# Mutating a nanobody against a FabA/FabZ dehydratase

The target was the beta-hydroxyacyl-(acyl-carrier-protein) dehydratase FabA/FabZ from Sphingobacteriaceae.

Target sequence: MLKNSLYKIGSFDHQDGIIQASLEINEHHEILKGHFPGQPVLPGACMLQIVKEILENELNQNLRLKIATNLKFLQLIDPQKDNILQLTLNYKLTEDNEISITAGLSSAQTVCFKFQGVFAVVKV

Starting nanobody, numbered sequentially rather than by an antibody scheme: QLQLVESGGGLVQAGGSMRLSCAASGTIGVPIMGWHRQAPGKQRELVAKINLRDTDYDDSVKGRFTISRDNTKNTVYLQMNSLKVEDTAVYYCAARDGVRSKTTYWGQGTQVTVSS

Here is the predicted structure of the unmutated complex.
Amino acid sequence: MLKNSLYKIGSFDHQDGIIQASLEINEHHEILKGHFPGQPVLPGACMLQIVKEILENELNQNLRLKIATNLKFLQLIDPQKDNILQLTLNYKLTEDNEISITAGLSSAQTVCFKFQGVFAVVKV
Amino acid sequence: QLQLVESGGGLVQAGGSMRLSCAASGTIGVPIMGWHRQAPGKQRELVAKINLRDTDYDDSVKGRFTISRDNTKNTVYLQMNSLKVEDTAVYYCAARDGVRSKTTYWGQGTQVTVSS
């Protein structure tokens, strides 16, 4: 779980299958140091994990990634320059306990990460 | 604004069965849905709730009631078996947009009466 270690949730709105949130990144987190020598950046795997965790918490359901139809890393995120990210997440619940999702992370009005895919429910 | 419409209530003899349905407005499905009930002179209490697949029941109905959902119809169901007179109440459908939501949406309620 990256929540309350790498990031904290700030403002938060969830309505009609749309989540909009601000995220405060811990710019001193050790995970940032090992990814890009000499300049800490938020790893792409962390961006997807953050999206997954926020969705899981709001749906109160464990999820697994079934299909990634579009996964784009458009700009590096340097939390030491700006540690606030904006998340927009749109989802739809479909048959067979699946969730179709489109998500984006932005830093300073610049879109840095886009994801489109399907999560499936996991029984725990 | 999310709207919930219950159906299926009525009169049934003790030991009988009844199924309640609750259809939610909108096209995307509602992730957290459930049923509460309020008997005369008592507080409204949780009966059952469901997220996508996981369910939770009040101890008084465990083993007798089953909550389920159909996301294609944006509908939640409560199957009530082995009904007792103590199950007599107004049953309300409830829904929330997510765990952090401050708003609970309620249906109008449907009367369930169990006679001996």
């Amino acid at each position: 779980m990256l929540k309350n270690s790498l990031y904290k949730i700030g403002s938060f709105d969830h309505q009609d299958g749309i989540i909009q949130a601000s995220l405060e990144i811990n710019e001193h987190h050790e995970i940032l140091k090992g990814h890009f020598p000499g300049q800490p950046v938020l790893p792409g795997a962390c961006m997807l994990q953050i999206v997954k965790e926020i969705l899981e918490n709001e749906l109160n359901q464990n999820l697994r990634l079934k299909i990634a139809t579009n996964l784009k890393f458009l700009q590096l995120i340097d939390p030491q320059k700006d540690n606030i990210l904006q998340l927009t997440l749109n989802y739809k619940l479909t048959e067979d306990n699946e969730i179709s999702i489109t998500a984006g992370l932005s830093s300073a009005q610049t879109v840095c990460f886009k994801f489109q895919g399907v999560f499936a429910v996991v029984k725990v | 604004q999310l709207q919930l419409v219950e159906s299926g209530g009525g009169l049934v003899q003790a030991g009988g069965s009844m199924r309640l349905s609750c259809a939610a407005s909108g096209t995307i499905g509602v992730p957290i849905m459930g049923w509460h009930r309020q008997a005369p002179g008592k507080q409204r209490e949780l009966v059952a709730k469901i997220n996508l697949r996981d369910t939770d029941y009040d101890d008084s109905v465990k083993g007798r009631f089953t909550i389920s959902r159909d996301n294609t119809k944006n509908t939640v169901y409560l199957q009530m078996n082995s009904l007792k007179v103590e199950d007599t109440a107004v049953y309300y459908c409830a829904a929330r947009d997510g765990v952090r939501s401050k708003t609970t949406y309620w249906g109008q309620g449907t009367q369930v009466t169990v006679s001996s």

Every structure and binding outcome described here was predicted by computation, and none was measured.

## L52I and R53V

Combining L52I and R53V in the binder's CDR2 loop gave a far poorer predicted binder than the starting design, which served as the reference. Binder L52 had rested against target Q61, L93, I99 and V121, while R53 had lain along target V121 and K123 and hydrogen-bonded to the V122 backbone. The variant could not be placed reliably, so its contacts were unknown. Valine lacks arginine's reach and polar tip, which may have mattered.

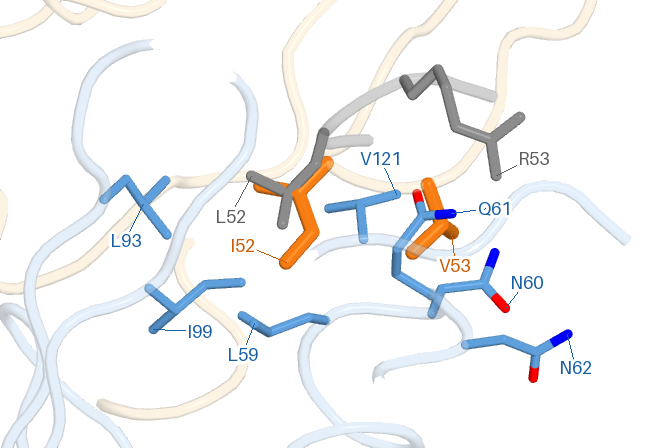
L52I and R53V are overlaid on the reference pose, with old side chains gray, new ones orange, and target residues, including Q61, L93 and V121, blue. Each close-up shows one of several predicted models, with close polar atoms joined by dashes; the text goes by what most predictions agree on, which may be fewer bonds.

## R53L and D54H

The variant carrying R53L and D54H ranked far lower than the reference. Binder R53, through its backbone, and D54 had both hydrogen-bonded to target Q61. No trustworthy arrangement emerged for the new pair. Leucine offers no polar group and histidine differs from aspartate in shape and charge, so the local hydrogen bonding may have suffered.

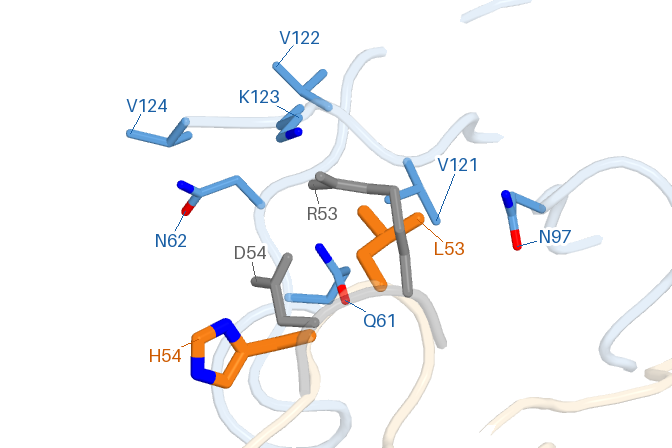
R53L and D54H are laid onto the reference pose beside target Q61, V121, V122 and K123.

## I28F and L52Y

Together, I28F and L52Y were predicted to destabilize the complex. Binder I28, in CDR1, had touched target G17 and K92, and L52 had occupied the hydrophobic patch formed by target L93, I99 and V121. The aromatic rings may have been too bulky for these sites, although the variant's placement was too uncertain to show a clash.

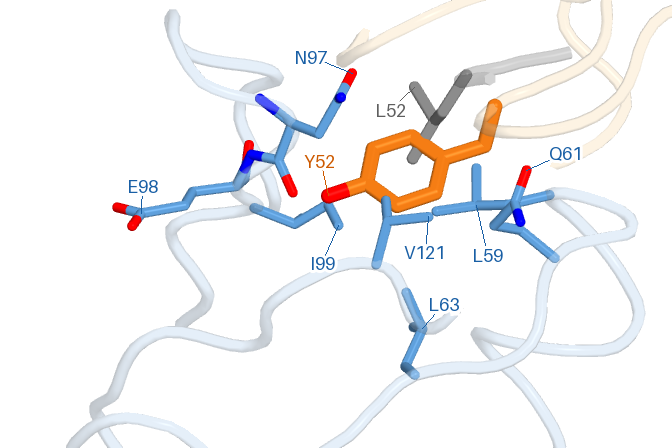
L52Y is superimposed on the reference pose among target Q61, N97, I99 and V121.

## N51R and L52N

With N51R and L52N, the nanobody was much less likely to bind, by the model. Binder N51 had hydrogen-bonded to target Q61 and the N60 backbone, next to the nonpolar contacts of binder L52. No dependable pose was found. Plausibly, arginine was too long to reproduce those bonds, or asparagine was too polar for the hydrophobic patch.

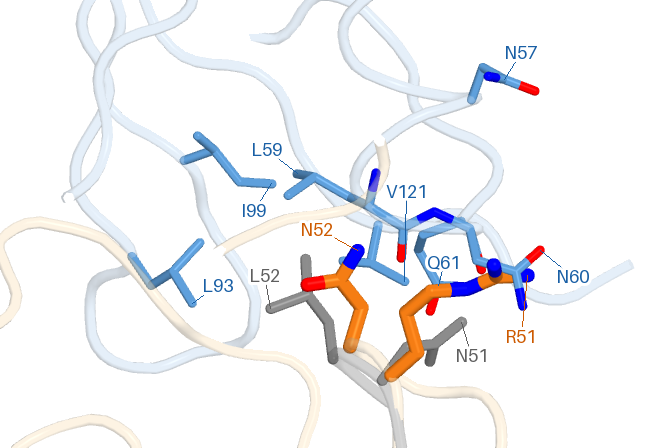
N51R and L52N appear on the reference pose with target N60, Q61, L93 and I99.

## N51R and R100Q

Pairing N51R with R100Q also ranked far lower, leaving the starting design as the reference. Binder R100, in CDR3, had leaned on target F12 and E58 while sitting near the similarly charged K3. Glutamine would remove that repulsion, but any benefit was hidden in a variant with no reliable pose. N51R had now appeared in two large setbacks, which made it suspect without proving it responsible.

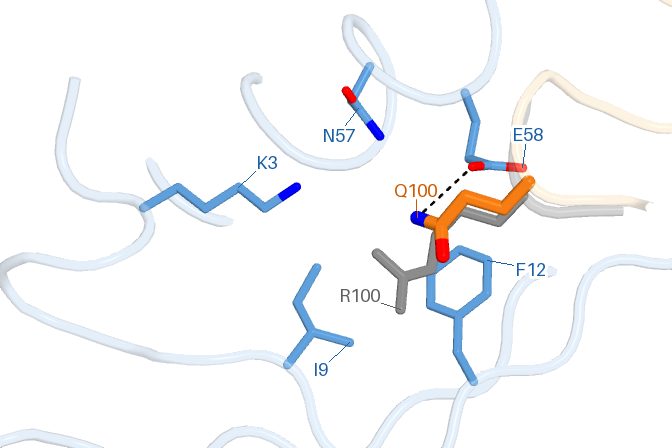
R100Q is shown with target K3, F12, N57 and E58.

## I28S and L52I

The mutations I28S and L52I produced a better predicted binder, which became the reference. Binder I52 kept leucine's contacts with target Q61, L93, I99 and V121 and added N97. The small S28 only grazed target Y91 and K92, where isoleucine had packed against G17 and K92. Elsewhere, binder R53 gained a hydrogen bond to the target V121 backbone, while binder V99 and R100 stopped packing against target E58.

L52I had fared very differently alongside R53V. Isoleucine could evidently fit here, suggesting that the earlier setback came from valine or from the combination.

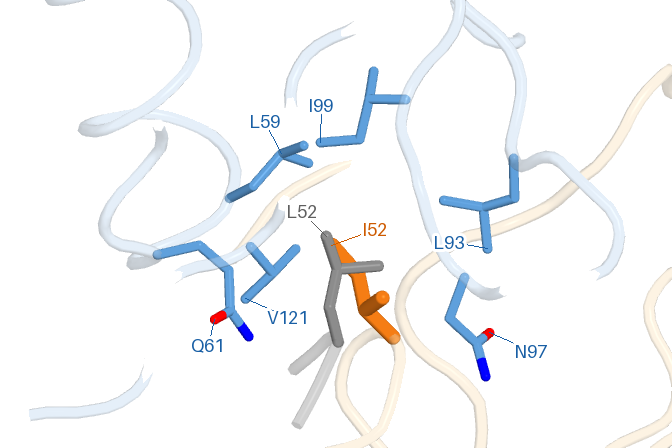
L52I is shown among target Q61, L93, N97, I99 and V121.

## V30F and D97W

Introducing V30F and D97W left the ranking about the same, and neither was kept. Binder V30 had hardly reached target L93, whereas F30 lay against target L59, Y91, K92, L93 and I99. Binder W97 covered target H14, Q15 and D16 but lacked the hydrogen bonds that D97 had made to H14 and D16. The binder backbone at S28 and G29 gained bonds to target D16, while binder P31 lost its packing against target L59 and Y91. The gains and losses may simply have cancelled: a larger side chain can add contacts at its neighbours' expense.

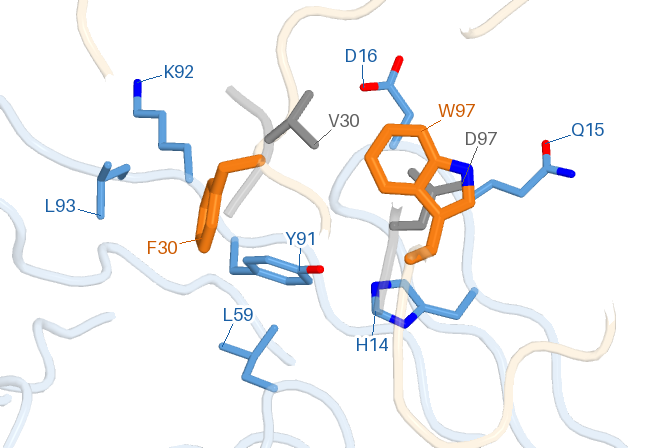
V30F and D97W are drawn with target H14, Q15, D16, L59, Y91 and L93.

## I52T and D97L

A much weaker binder was expected from I52T with D97L. Binder I52 had sat on the hydrophobic patch, and D97 had hydrogen-bonded to the target D16 backbone. The new contacts could not be assigned with confidence. Threonine offers less nonpolar surface than isoleucine, and leucine's side chain cannot hydrogen-bond, so either mutation could have contributed.

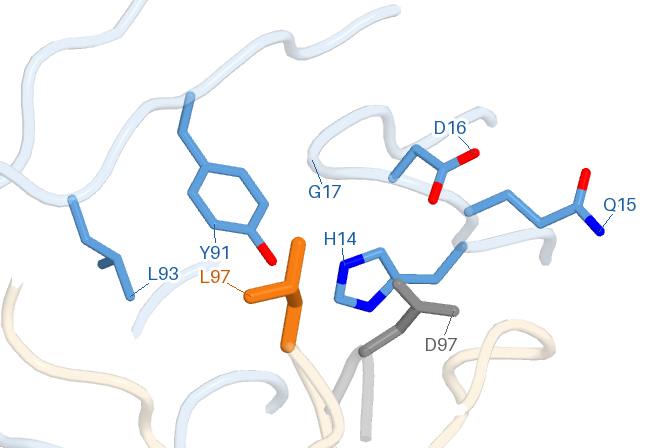
D97L is shown with target H14, Q15 and D16.

## N51S and V99F

N51S and V99F were predicted to destabilize the complex greatly. In the reference, binder N51 bonded to the target L59 backbone. Binder V99 paired backbone to backbone with target E58 and nestled against L59 and N60, at the end of a helix. The model did not settle on a placement for the variant. Serine may have been too short to reach its partner, or phenylalanine too large to let the backbones meet.

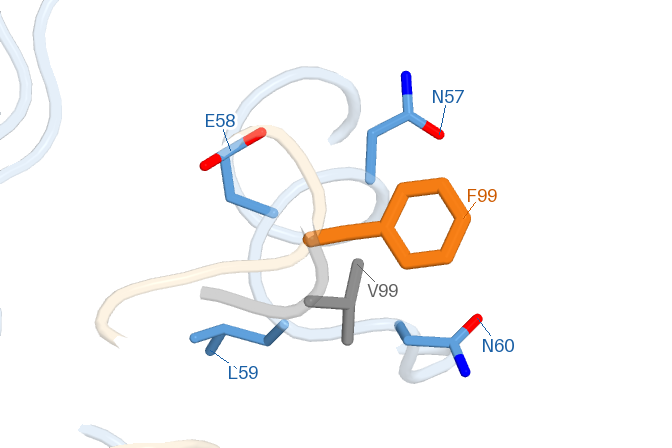
V99F is drawn alongside target N57, E58, L59 and N60.

## T27K and R53K

The variant with T27K and R53K ranked higher and took over as the reference. Binder position 27 made no steady target contact as either threonine or lysine. Binder R53 had touched target N97 and bonded to the V121 backbone, but lay close to the positive target K123. K53 packed against target N97 and V121, with neither that bond nor the close approach of like charges.

Binder S28 also gained hydrogen bonds to target D16 and the L93 backbone, and binder N51 gained one to target Q61. Reduced repulsion and a better seated CDR1 were both plausible explanations, but neither mutation was tested alone.

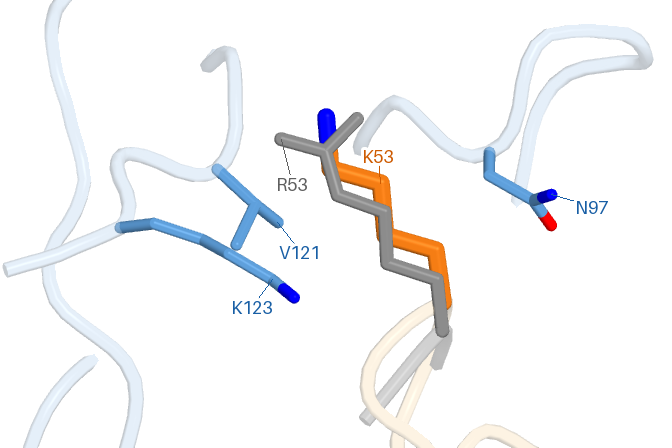
R53K is shown beside target N97, V121 and K123.

## P31V and I32A

Changing CDR1 with P31V and I32A made binding far less likely, by the model. Binder P31 had fitted against target L59, Y91 and L93, whereas I32 had only brushed target E58 and L59. No convincing complex was predicted. Proline both supplies nonpolar surface and restricts the backbone, so its loss could have loosened the loop, though I32 might also have supported the loop's shape.

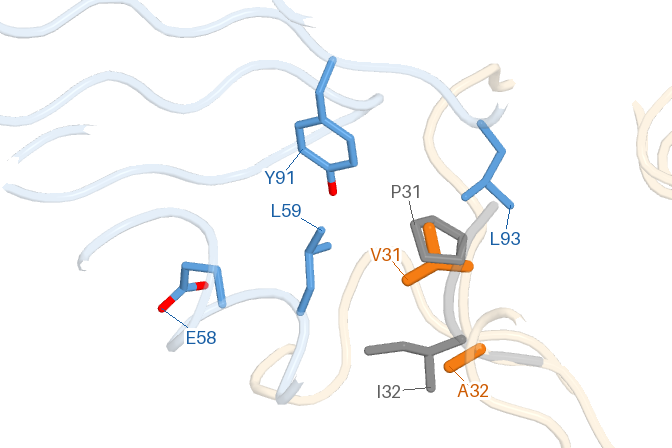
P31V and I32A are pictured with target E58, L59, Y91 and L93.

## P31W and R100N

P31W combined with R100N was a far poorer predicted binder. In this reference, binder R100 formed a salt bridge with target E58 and a hydrogen bond to the N57 backbone. A short, neutral asparagine could not supply that salt bridge, and tryptophan may have overfilled proline's site at target L59, Y91 and L93. Without a reliable pose, neither explanation could be checked.

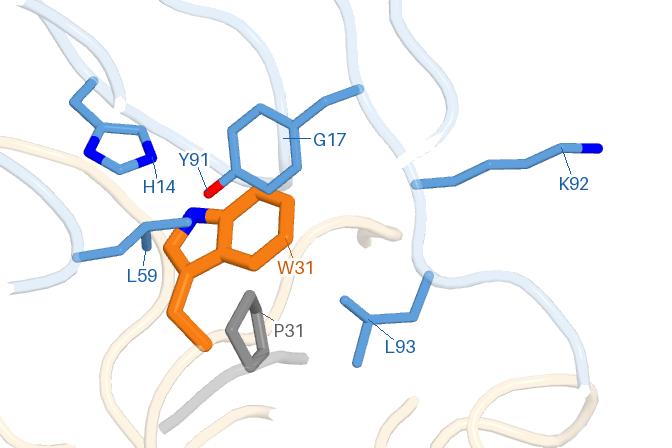
P31W is overlaid on the reference pose near target L59, Y91 and L93.

## I52T and K53E

The ranking fell sharply with I52T and K53E. Binder I52 and K53 had both contacted target N97 and V121, and their replacements could not be confidently located. Glutamate might seem attractive near target K123, yet no benefit was evident in this pair. I52T had again accompanied a large loss, consistent with a need for a fully nonpolar side chain, although the charge reversal may have hurt too.

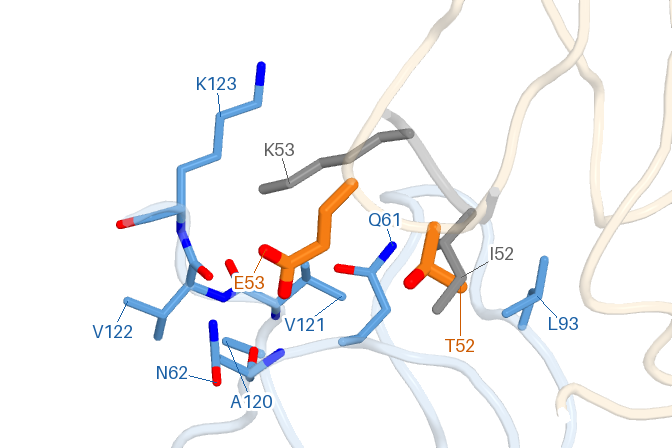
I52T and K53E are placed on the reference pose with target Q61, L93, V121 and K123.

## S28D and G29V

The nanobody bearing S28D and G29V was expected to be a much weaker binder. Binder S28 had hydrogen-bonded to target D16 and the L93 backbone, while G29 had scarcely met the target. In the variant, both positions bonded to target D16 through their backbones, and V29 touched target G17 and Y91. However, binder D28 put a negative charge beside that same aspartate. The pose shifted, and binder P31, N51 and K53 lost contacts with target Y91, Q61 and N97, respectively. Repulsion or the loss of glycine's flexibility may have driven the shift.

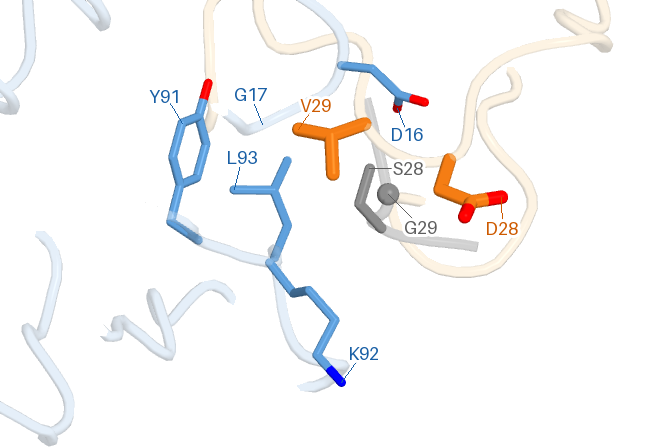
S28D and G29V are shown with target D16, G17, Y91 and L93.

## G98S and R100K

In CDR3, G98S and R100K were predicted to destabilize the complex severely. Binder S98 packed against target E58, which glycine had only skimmed. Binder K100 hydrogen-bonded to target N57 and stayed near target K3, but lacked arginine's salt bridge to E58. Farther away, binder K27 gained contact with target D16, while binder S28 lost its bonds to D16 and L93. Keeping the positive charge thus did not preserve the salt bridge, and the lost polar contacts probably outweighed the new packing.

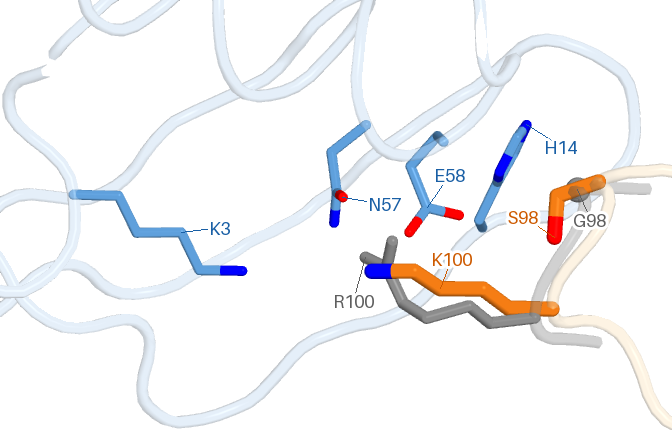
G98S and R100K appear with target K3, H14, N57 and E58.

## G29R and D54S

G29R with D54S ranked far below the reference. Binder G29 had made only marginal contact with target L93, and D54 had hydrogen-bonded to target Q61. The variant's position on the target was unresolved. Arginine may have crowded CDR1, or serine may have fallen short of target Q61.

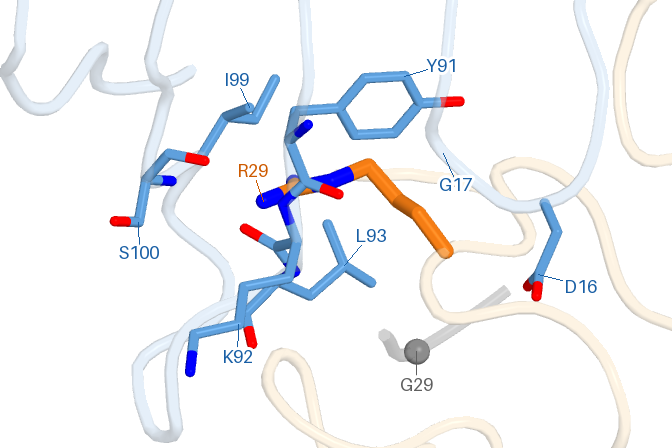
G29R is laid onto the reference pose near target D16, Y91, K92 and L93.

## The resulting design and what the target favors

The best design carried T27K, I28S, L52I and R53K. It ranked far higher than the start, although its interface was predicted with only moderate confidence.

Final nanobody: QLQLVESGGGLVQAGGSMRLSCAASGKSGVPIMGWHRQAPGKQRELVAKINIKDTDYDDSVKGRFTISRDNTKNTVYLQMNSLKVEDTAVYYCAARDGVRSKTTYWGQGTQVTVSS

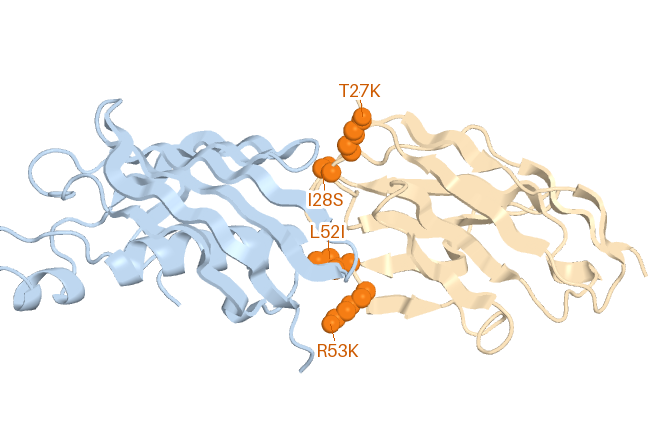
The whole final complex is shown with the target pale blue, the binder pale orange, and the side chains from T27K, I28S, L52I and R53K as orange spheres.

Because mutations always came in pairs, preferences at single positions remained inferences. The predictions favored a compact nonpolar core, with binder P31 against target L59, Y91 and L93, and a medium-sized aliphatic residue at binder position 52 against target L93, I99 and V121. Variants with polar or aromatic residues at 52, or without proline at 31, ranked lower.

Around that core, the predictions favored polar groups of suitable length and charge. Binder S28 paired with target D16, binder N51 and D54 with target Q61, and binder R100 with target E58. Position 53 did best with a long basic side chain, lysine in the best design, lying on target N97 and V121. Binder D97 and V99 anchored CDR3 at target H14 to D16 and E58 to N60, though tryptophan at 97 was tolerated alongside V30F. Binder framework residues N71 and T72, never varied, met the target around T94 and E95.

The predictions argued against placing an acid beside target D16, replacing the binder glycines at 29 and 98, and trading established hydrogen bonds or the salt bridge for extra bulk.